# Nanobody substitutions at a mixed polar and hydrophobic site on YhcF

This site on YhcF, a GntR-family DNA-binding transcriptional regulator from Actinomycetes, sets aromatic and aliphatic side chains beside loops bearing both acidic and basic groups. A binder has to cover the nonpolar surface without stranding polar groups or crowding like charges together. All structures and binding effects described here are computed, and none has been measured.

Target sequence: MFDDRSPIYRQIAEHIKADVLSEALKGDEQVMSTNQYAAFYRINPATAAKAFQQLVDEGVLYKKRGIGMFVSPDARDALRAGRREGFFTDVVDPMVNEAKAIGISLDDVIERIKGEM

Starting nanobody: QVQLQESGGGLVQAGGSLRLSCAASGRLTDRSILGWYRQAPGKEREFVATINWRGIANYADSVKGRFTISRDNAKNTVYLQMNSLKPEDTAVYYCAAKELKSLIQVPKKPEDMDYWGQGTQVTVSS

Predicted structure:
């Protein structure tokens, strides 16, 4: 479920953001509370609380006092906007550099992309 | 595909015990939730108990302390031990399974489940 490369609370937060981006979680959907999550998956409660608090601070989740935890209706659009902003720098440029490094022509890359259209 | 097959239902006197079994065929992952639901005549299907792949269980208030759910991942089987049975426990009991799309989802309602068994009748006489 988790690896050693980053703090567990960050990995929890990134998994939930991925679920929002993929629409596995939808806006205004009620989700587990911090305590439910910690108990259900046997995660340290402080770690779960830190992850959920980060998601609330970033506007991915919100609380309704006395009712529960919910996915923010704007979360997916905000996450998509952030991912779009970095798309070329974080995804395309590294792919191009790898293609050059292993001898794949950019014409071949373009042809592969056209095949997906 | 997951197929579910219940067994162990029957007639029992009030105060008695039954143990239900449900064998799952097919592949269940570490995102799987298994559960038991029941439907009494003229009523809607209701949550009884669920259990995740790590063995952590949730129960309906009406059965807490009397029923115990367990699962054997090696056998792909979920059990419901029912003790101190009451006439109001009379129902068709259904095994159900859900593969979660997100680990923070809360599947309890019957419409949350992906797969269902055929059901087994439990009758508790007074």
């Amino acid at each position: 479920m988790f690896d050693d490369r980053s703090p567990i609370y960050r990995q929890i937060a990134e998994h939930i953001k991925a679920d929002v981006l993929s629409e596995a979680l939808k806006g205004d959907e009620q989700v587990m509370s911090t305590n439910q999550y910690a108990a259900f998956y046997r995660i340290n409660p402080a770690t779960a609380a830190k992850a959920f608090q980060q998601l609330v601070d970033e506007g991915v989740l919100y609380k309704k006092r006395g009712i529960g935890m919910f996915v923010s209706p704007d979360a997916r659009d905000a996450l998509r906007a952030g991912r779009r902003e970095g798309f070329f720098t974080d995804v395309v440029d590294p792919m191009v550099n790898e293609a050059k490094a292993i001898g794949i022509s950019l014409d071949d890359v373009i042809e592969r992309i056209k095949g997906e259209m | 595909q997951v197929q579910l097959q219940e067994s162990g239902g029957g007639l029992v006197q009030a105060g008695g015990s039954l143990r239900l079994s449900c064998a799952a065929s097919g592949r269940l992952t570490d995102r799987s939730i298994l559960g038991w639901y029941r439907q009494a005549p003229g009523k809607e299907r209701e949550f009884v108990a669920t259990i995740n792949w790590r063995g952590i269980a949730n129960y309906a208030d009406s059965v807490k302390g009397r029923f115990t759910i367990s699962r054997d991942n090696a056998k792909n089987t979920v059990y419901l031990q029912m003790n101190s049975l009451k006439p109001e426990d009379t129902a068709v009991y259904y095994c159900a399974a859900k593969e979660l799309k997100s680990l923070i989802q809360v599947p309890k309602k019957p419409e949350d489940m992906d797969y269902w068994g055929q059901g087994t009748q439990v009758t508790v006489s007074s």

Numbering runs sequentially along each chain, with no antibody scheme. Initially, the nanobody's CDR1 and CDR2 meet the helix around target F40, while CDR3 reaches across target L25, V31 and M32. Each candidate is compared with its parent sequence, the best design up to that point.

## I33A+V106I

Predicted affinity rises with I33A+V106I. In CDR1, alanine gives up the contact that I33 makes with target F40. In CDR3, I106 still covers target V31 and M32 and adds contact with Q30, including a hydrogen bond between backbones. Binder K108 also reaches target Q30, although binder D112 approaches the similarly charged target E29. The added contacts may outweigh the loss, but neither substitution is tested alone. Both enter the parent sequence.

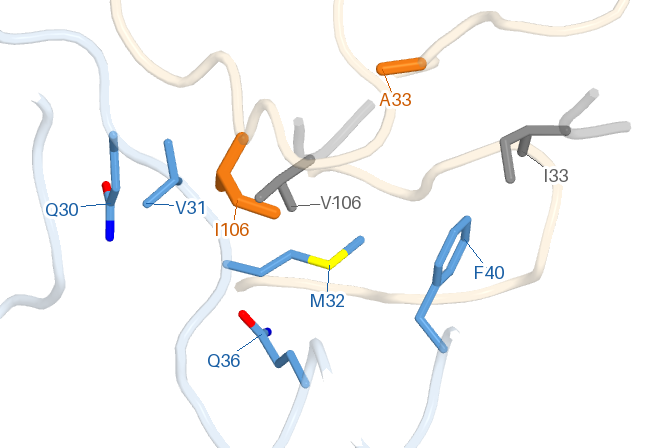
V106I and I33A near target Q30, V31, M32 and F40, with old side chains gray, new ones orange and target residues blue. The close-ups each come from a single predicted structure, whose polar contacts are dashed; the discussion ignores those that don't recur across predictions.

## L103I+I106N

L103I+I106N leaves predicted affinity about level. Binder L103 only grazes target M32, F40 and Y41, whereas I103 rests against both aromatic rings. N106 keeps the backbone bond to target Q30 and trades packing there for a hydrogen bond to Q36, while binder I104 loses its packing against target M32. Gains and losses plausibly cancel, and the parent sequence stays.

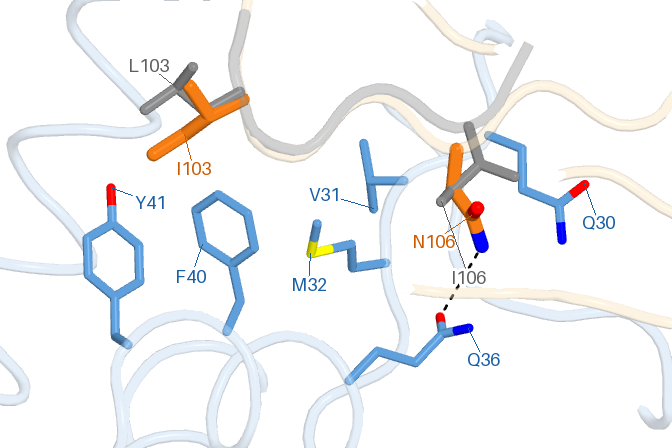
I106N and L103I beside target Q30, M32, Q36, F40 and Y41.

## I56M+I106H

I56M+I106H is expected to hurt binding. In CDR2, methionine meets target Q36 and F40 just as isoleucine does. H106 hydrogen-bonds to target Q36 but loses Q30, including the backbone bond that asparagine preserves. That loss may matter more than gains elsewhere, such as a salt bridge from binder K98 to target E29, though a cost from the more flexible methionine is also possible. Neither substitution is kept.

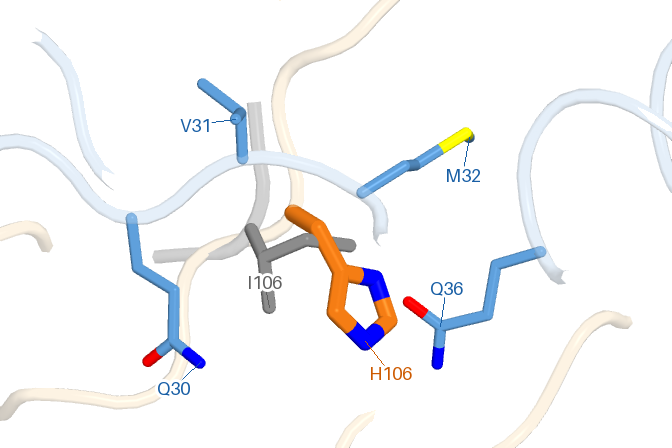
I106H with target Q30, V31, M32 and Q36.

## S102K+I104D

With S102K+I104D, predicted affinity falls sharply, and the binder cannot be placed reliably. In the parent's CDR3, S102 hydrogen-bonds to target D19, and I104 nestles among target I16, L25, V31, M32 and Y37. Aspartate would bring a charge into that hydrophobic pocket, and lysine may be too long for the space serine occupies. Either could explain the result, and the pair is dropped.

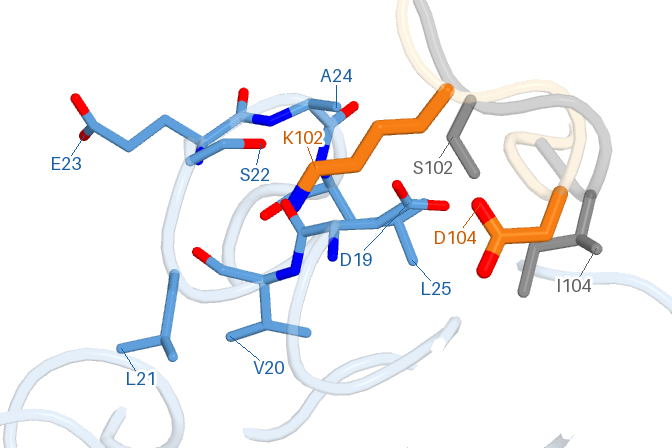
I104D and S102K laid onto the parent's pose, near target D19, A24 and L25.

## I56L+N58T

Little changes in predicted affinity with I56L+N58T. Leucine keeps the CDR2 contact with target F40 and exchanges Q36 for M32. T58 merely brushes target Q36, to which N58 hydrogen-bonds. Possibly in compensation, binder N52 gains contact with target F40, and the backbone of binder L103 bonds to target Y41. The parent sequence is retained.

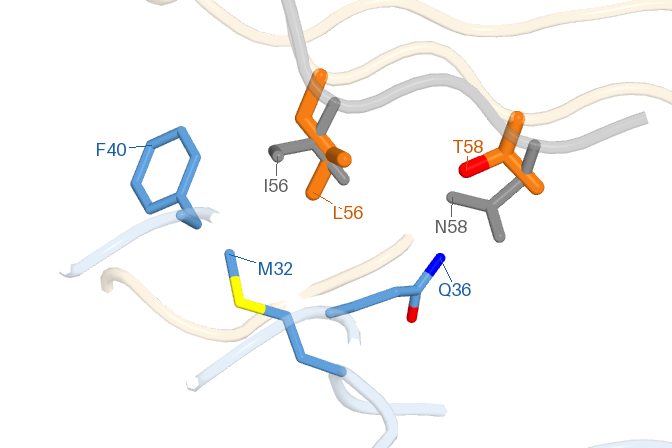
I56L and N58T beside target M32, Q36 and F40.

## L28V+I106V

L28V+I106V produces a large rise in predicted affinity. Neither leucine nor valine at CDR1 position 28 engages the target consistently. Back at its starting valine, position 106 keeps its contacts with target Q30, V31 and M32, backbone bond included. Binder N52 gains target F40, and binder D112 no longer lies near target E29. A closer fit and less repulsion may contribute, but these modest changes do not fully explain the size of the gain. Both substitutions are carried forward.

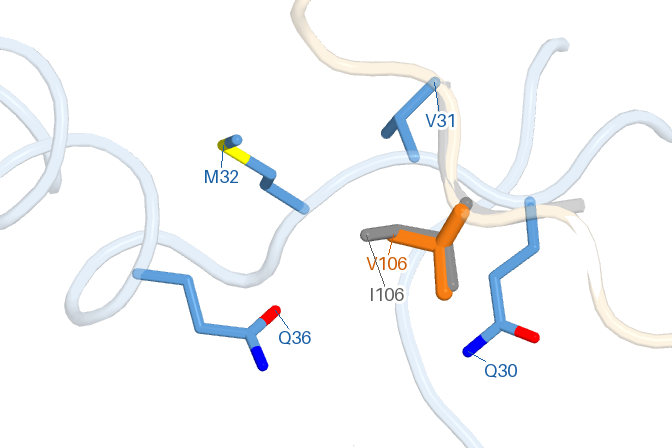
I106V against target Q30, V31, M32 and Q36.

## N52D+K101R

N52D+K101R is expected to hurt badly, and no dependable binding geometry emerges. In the parent, CDR2 residue N52 lies against target F40, while CDR3 residue K101 touches target A24 near the positive K26. Arginine preserves the charge at 101, whereas aspartate introduces one beside an aromatic ring, where shedding water would probably be costly. This candidate cannot separate the two effects and is set aside.

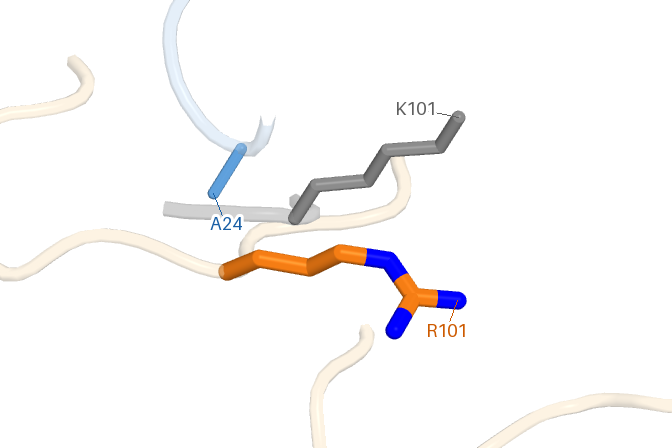
K101R next to target A24.

## A33N+K108H

Predicted affinity falls steeply for A33N+K108H. Unlike alanine, N33 reaches target F40, but only faintly, and H108 loses the packing and hydrogen bond that lysine makes with target Q30. The binder shifts: its R54 leaves target F40, and its I56 slides from target Q36 toward Y41 and R42. Losing the hold on Q30 or adding a polar group near F40 could drive this rearrangement. The parent sequence stands.

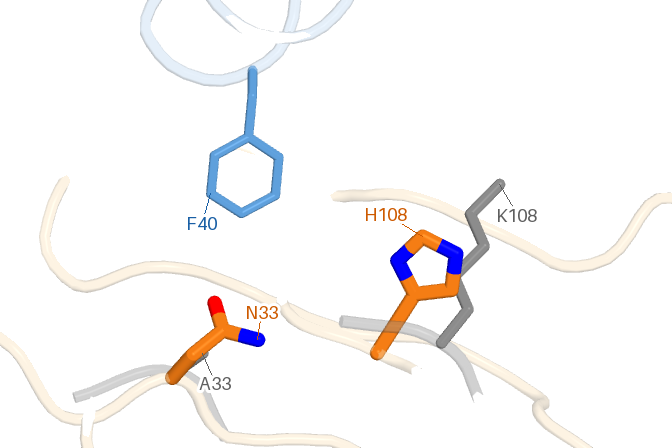
K108H and A33N with target F40, the parent binder laid onto the new pose.

## N52V+I56S

Combining N52V+I56S lowers predicted affinity. Valine, although more hydrophobic than asparagine, does not maintain the contact with target F40. Serine also loses F40 and only skims target Q36, both of which I56 covers. The likely cost is reduced CDR2 coverage of the helix, and neither substitution is adopted.

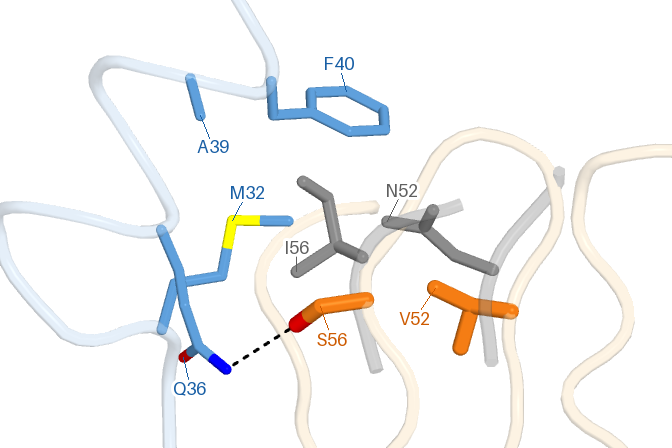
I56S and N52V near target M32, Q36, A39 and F40.

## A33L+N52D

A33L+N52D brings a large fall in predicted affinity, leaving the binder's placement uncertain. Leucine adds bulk where A33 makes no lasting contact, and aspartate again replaces the neutral N52 beside target F40. Both candidates containing N52D fare poorly, which casts suspicion on the charge, although crowding by leucine may contribute. The parent sequence is unchanged.

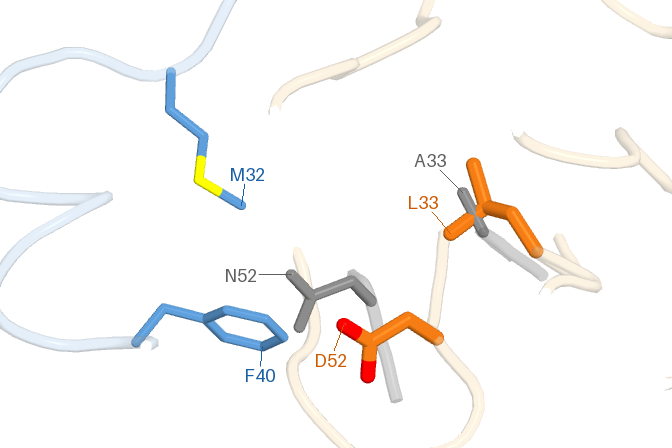
N52D and A33L beside target M32 and F40.

## Q105I+V106R

The substitutions Q105I+V106R are expected to hurt severely, and the modelled complex has no trustworthy arrangement. Isoleucine cannot reproduce the side-chain hydrogen bond from binder Q105 to target E29. Arginine puts a long, charged group where the compact V106 lies along target Q30, V31 and M32, possibly disturbing the backbone pairing too. Both are discarded.

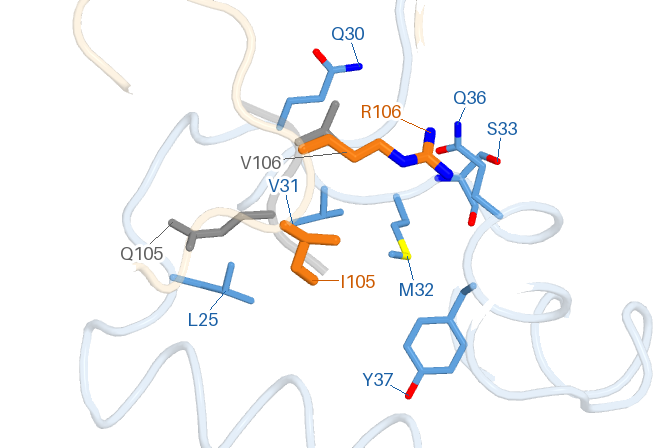
V106R and Q105I laid onto the parent's pose, with target L25, Q30, V31, M32 and Y37.

## R54M+I56W

For R54M+I56W, predicted affinity falls a long way. In CDR2, methionine still touches target F40 but loses arginine's hydrogen bond to that residue's backbone. Tryptophan keeps target Q36 and F40 and adds A39, yet binder L103 loses F40 and binder K108 loses its hydrogen bond to target Q30. The bulky ring may unsettle the interface, and removing the positive charge near target R42 is evidently not enough to compensate. The pair is not kept.

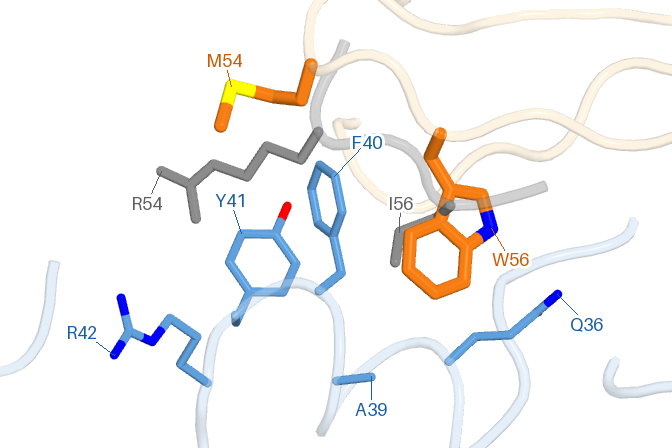
I56W and R54M along target Q36, A39, F40, Y41 and R42.

## I56W+L103W

I56W+L103W is expected to hurt greatly, with no reliable model of the bound state. In the parent, I56 in CDR2 and L103 in CDR3 both lean on target F40. Two tryptophans converging on that ring probably overfill the space, though their separate effects are unknown. The parent sequence remains.

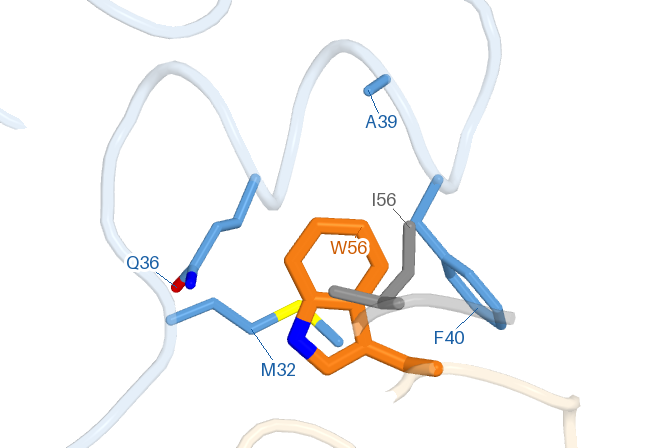
I56W near target M32, Q36, A39 and F40.

## R31N+K101R

Predicted affinity holds roughly steady with R31N+K101R. CDR1 position 31 has no persistent target contact in either form. Where K101 touches target A24, R101 also lies against K26, hydrogen-bonds to the E23 and A24 backbones and forms a salt bridge with E29. The contacts do not explain why this richer network brings no gain, and neither substitution is taken up.

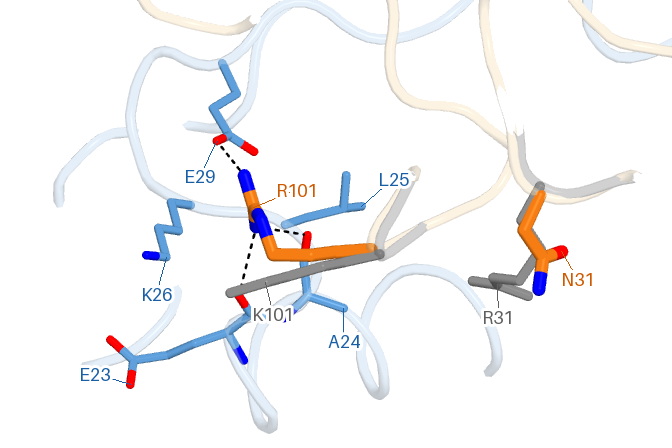
K101R and R31N with target E23, A24, L25, K26 and E29.

## S32T+K101R

S32T+K101R is expected to help. Neither serine nor threonine at CDR1 position 32 holds on to the target. R101 again bonds to the backbone of target A24, lies along K26 and pairs with E29, chemistry that suits arginine's broad, hydrogen-donating tip despite the nearby positive charge. Because K101R gives no gain alongside R31N, the CDR1 partner seems to matter, perhaps through loop shape. Both substitutions join the parent sequence.

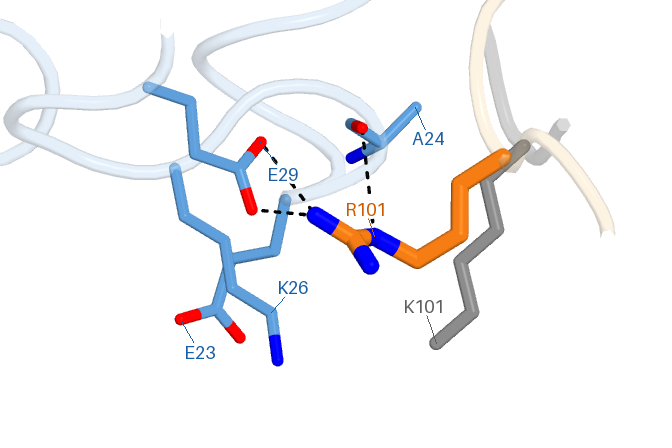
K101R among target E23, A24, K26 and E29.

## I104V+Q105E

Predicted affinity falls heavily with I104V+Q105E. Valine keeps the backbone bond to target M32 and most of the pocket contacts, but no longer reaches target I16. Glutamate replaces the lightly engaged Q105 with a negative charge near target E29, and binder R101 loses its packing against target K26. An underfilled pocket and charge repulsion are both plausible causes. The pair is rejected.

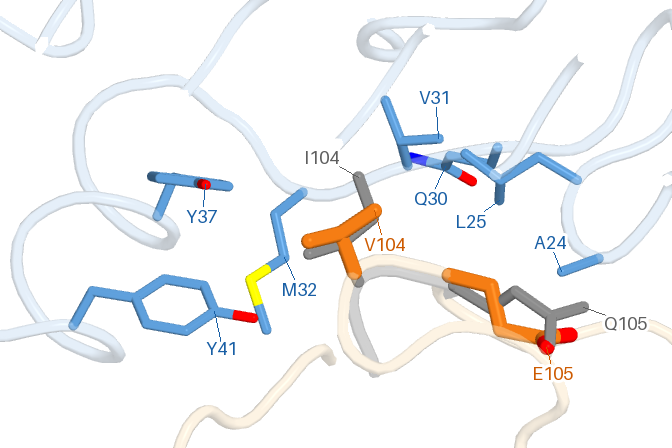
I104V and Q105E near target L25, Q30, V31, M32 and Y37.

## L28V+S32T+I33A+K101R and the preferences of the site

The best design overall carries L28V+S32T+I33A+K101R, with valine at 106 as at the start. Its predicted affinity is far above that of the starting nanobody, and its interface is modelled with confidence.

Final sequence: QVQLQESGGGLVQAGGSLRLSCAASGRVTDRTALGWYRQAPGKEREFVATINWRGIANYADSVKGRFTISRDNAKNTVYLQMNSLKPEDTAVYYCAAKELRSLIQVPKKPEDMDYWGQGTQVTVSS

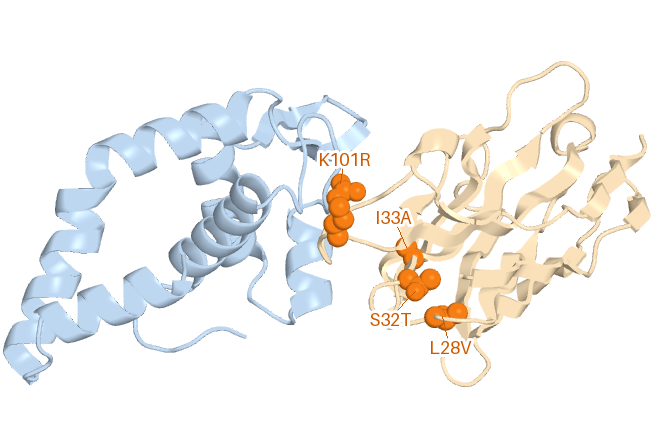
The whole final complex, with the target pale blue, the binder pale orange and the side chains that differ from the start as orange spheres.

The predictions favor a CDR3 anchored by binder I104, which reaches target I16 in the hydrophobic pocket, and by backbone bonds from binder 104 and 106 to target M32 and Q30. Valine suits 106, with isoleucine and asparagine also accommodated. Around this core, the favored binder has a small hydrogen-bonding S102 for target D19, R101 and a neutral Q105 near target E29, and K108 against target Q30.

At target F40, the predictions favor medium-sized aliphatic side chains at binder 56 and 103, a neutral N52, and R54 bonding to the target backbone, while binder A57 and N58 hydrogen-bond to target Q36. Binder V28, T32 and A33 accompany the predicted gains without steady contacts of their own.

Since every substitution comes with a partner, the cautions are inferences. The predictions argue against acidic residues at binder 52, 104 or 105, tryptophan around target F40, histidine or arginine at binder 106, and shortening the hydrophobic side chains at binder 56 or 104.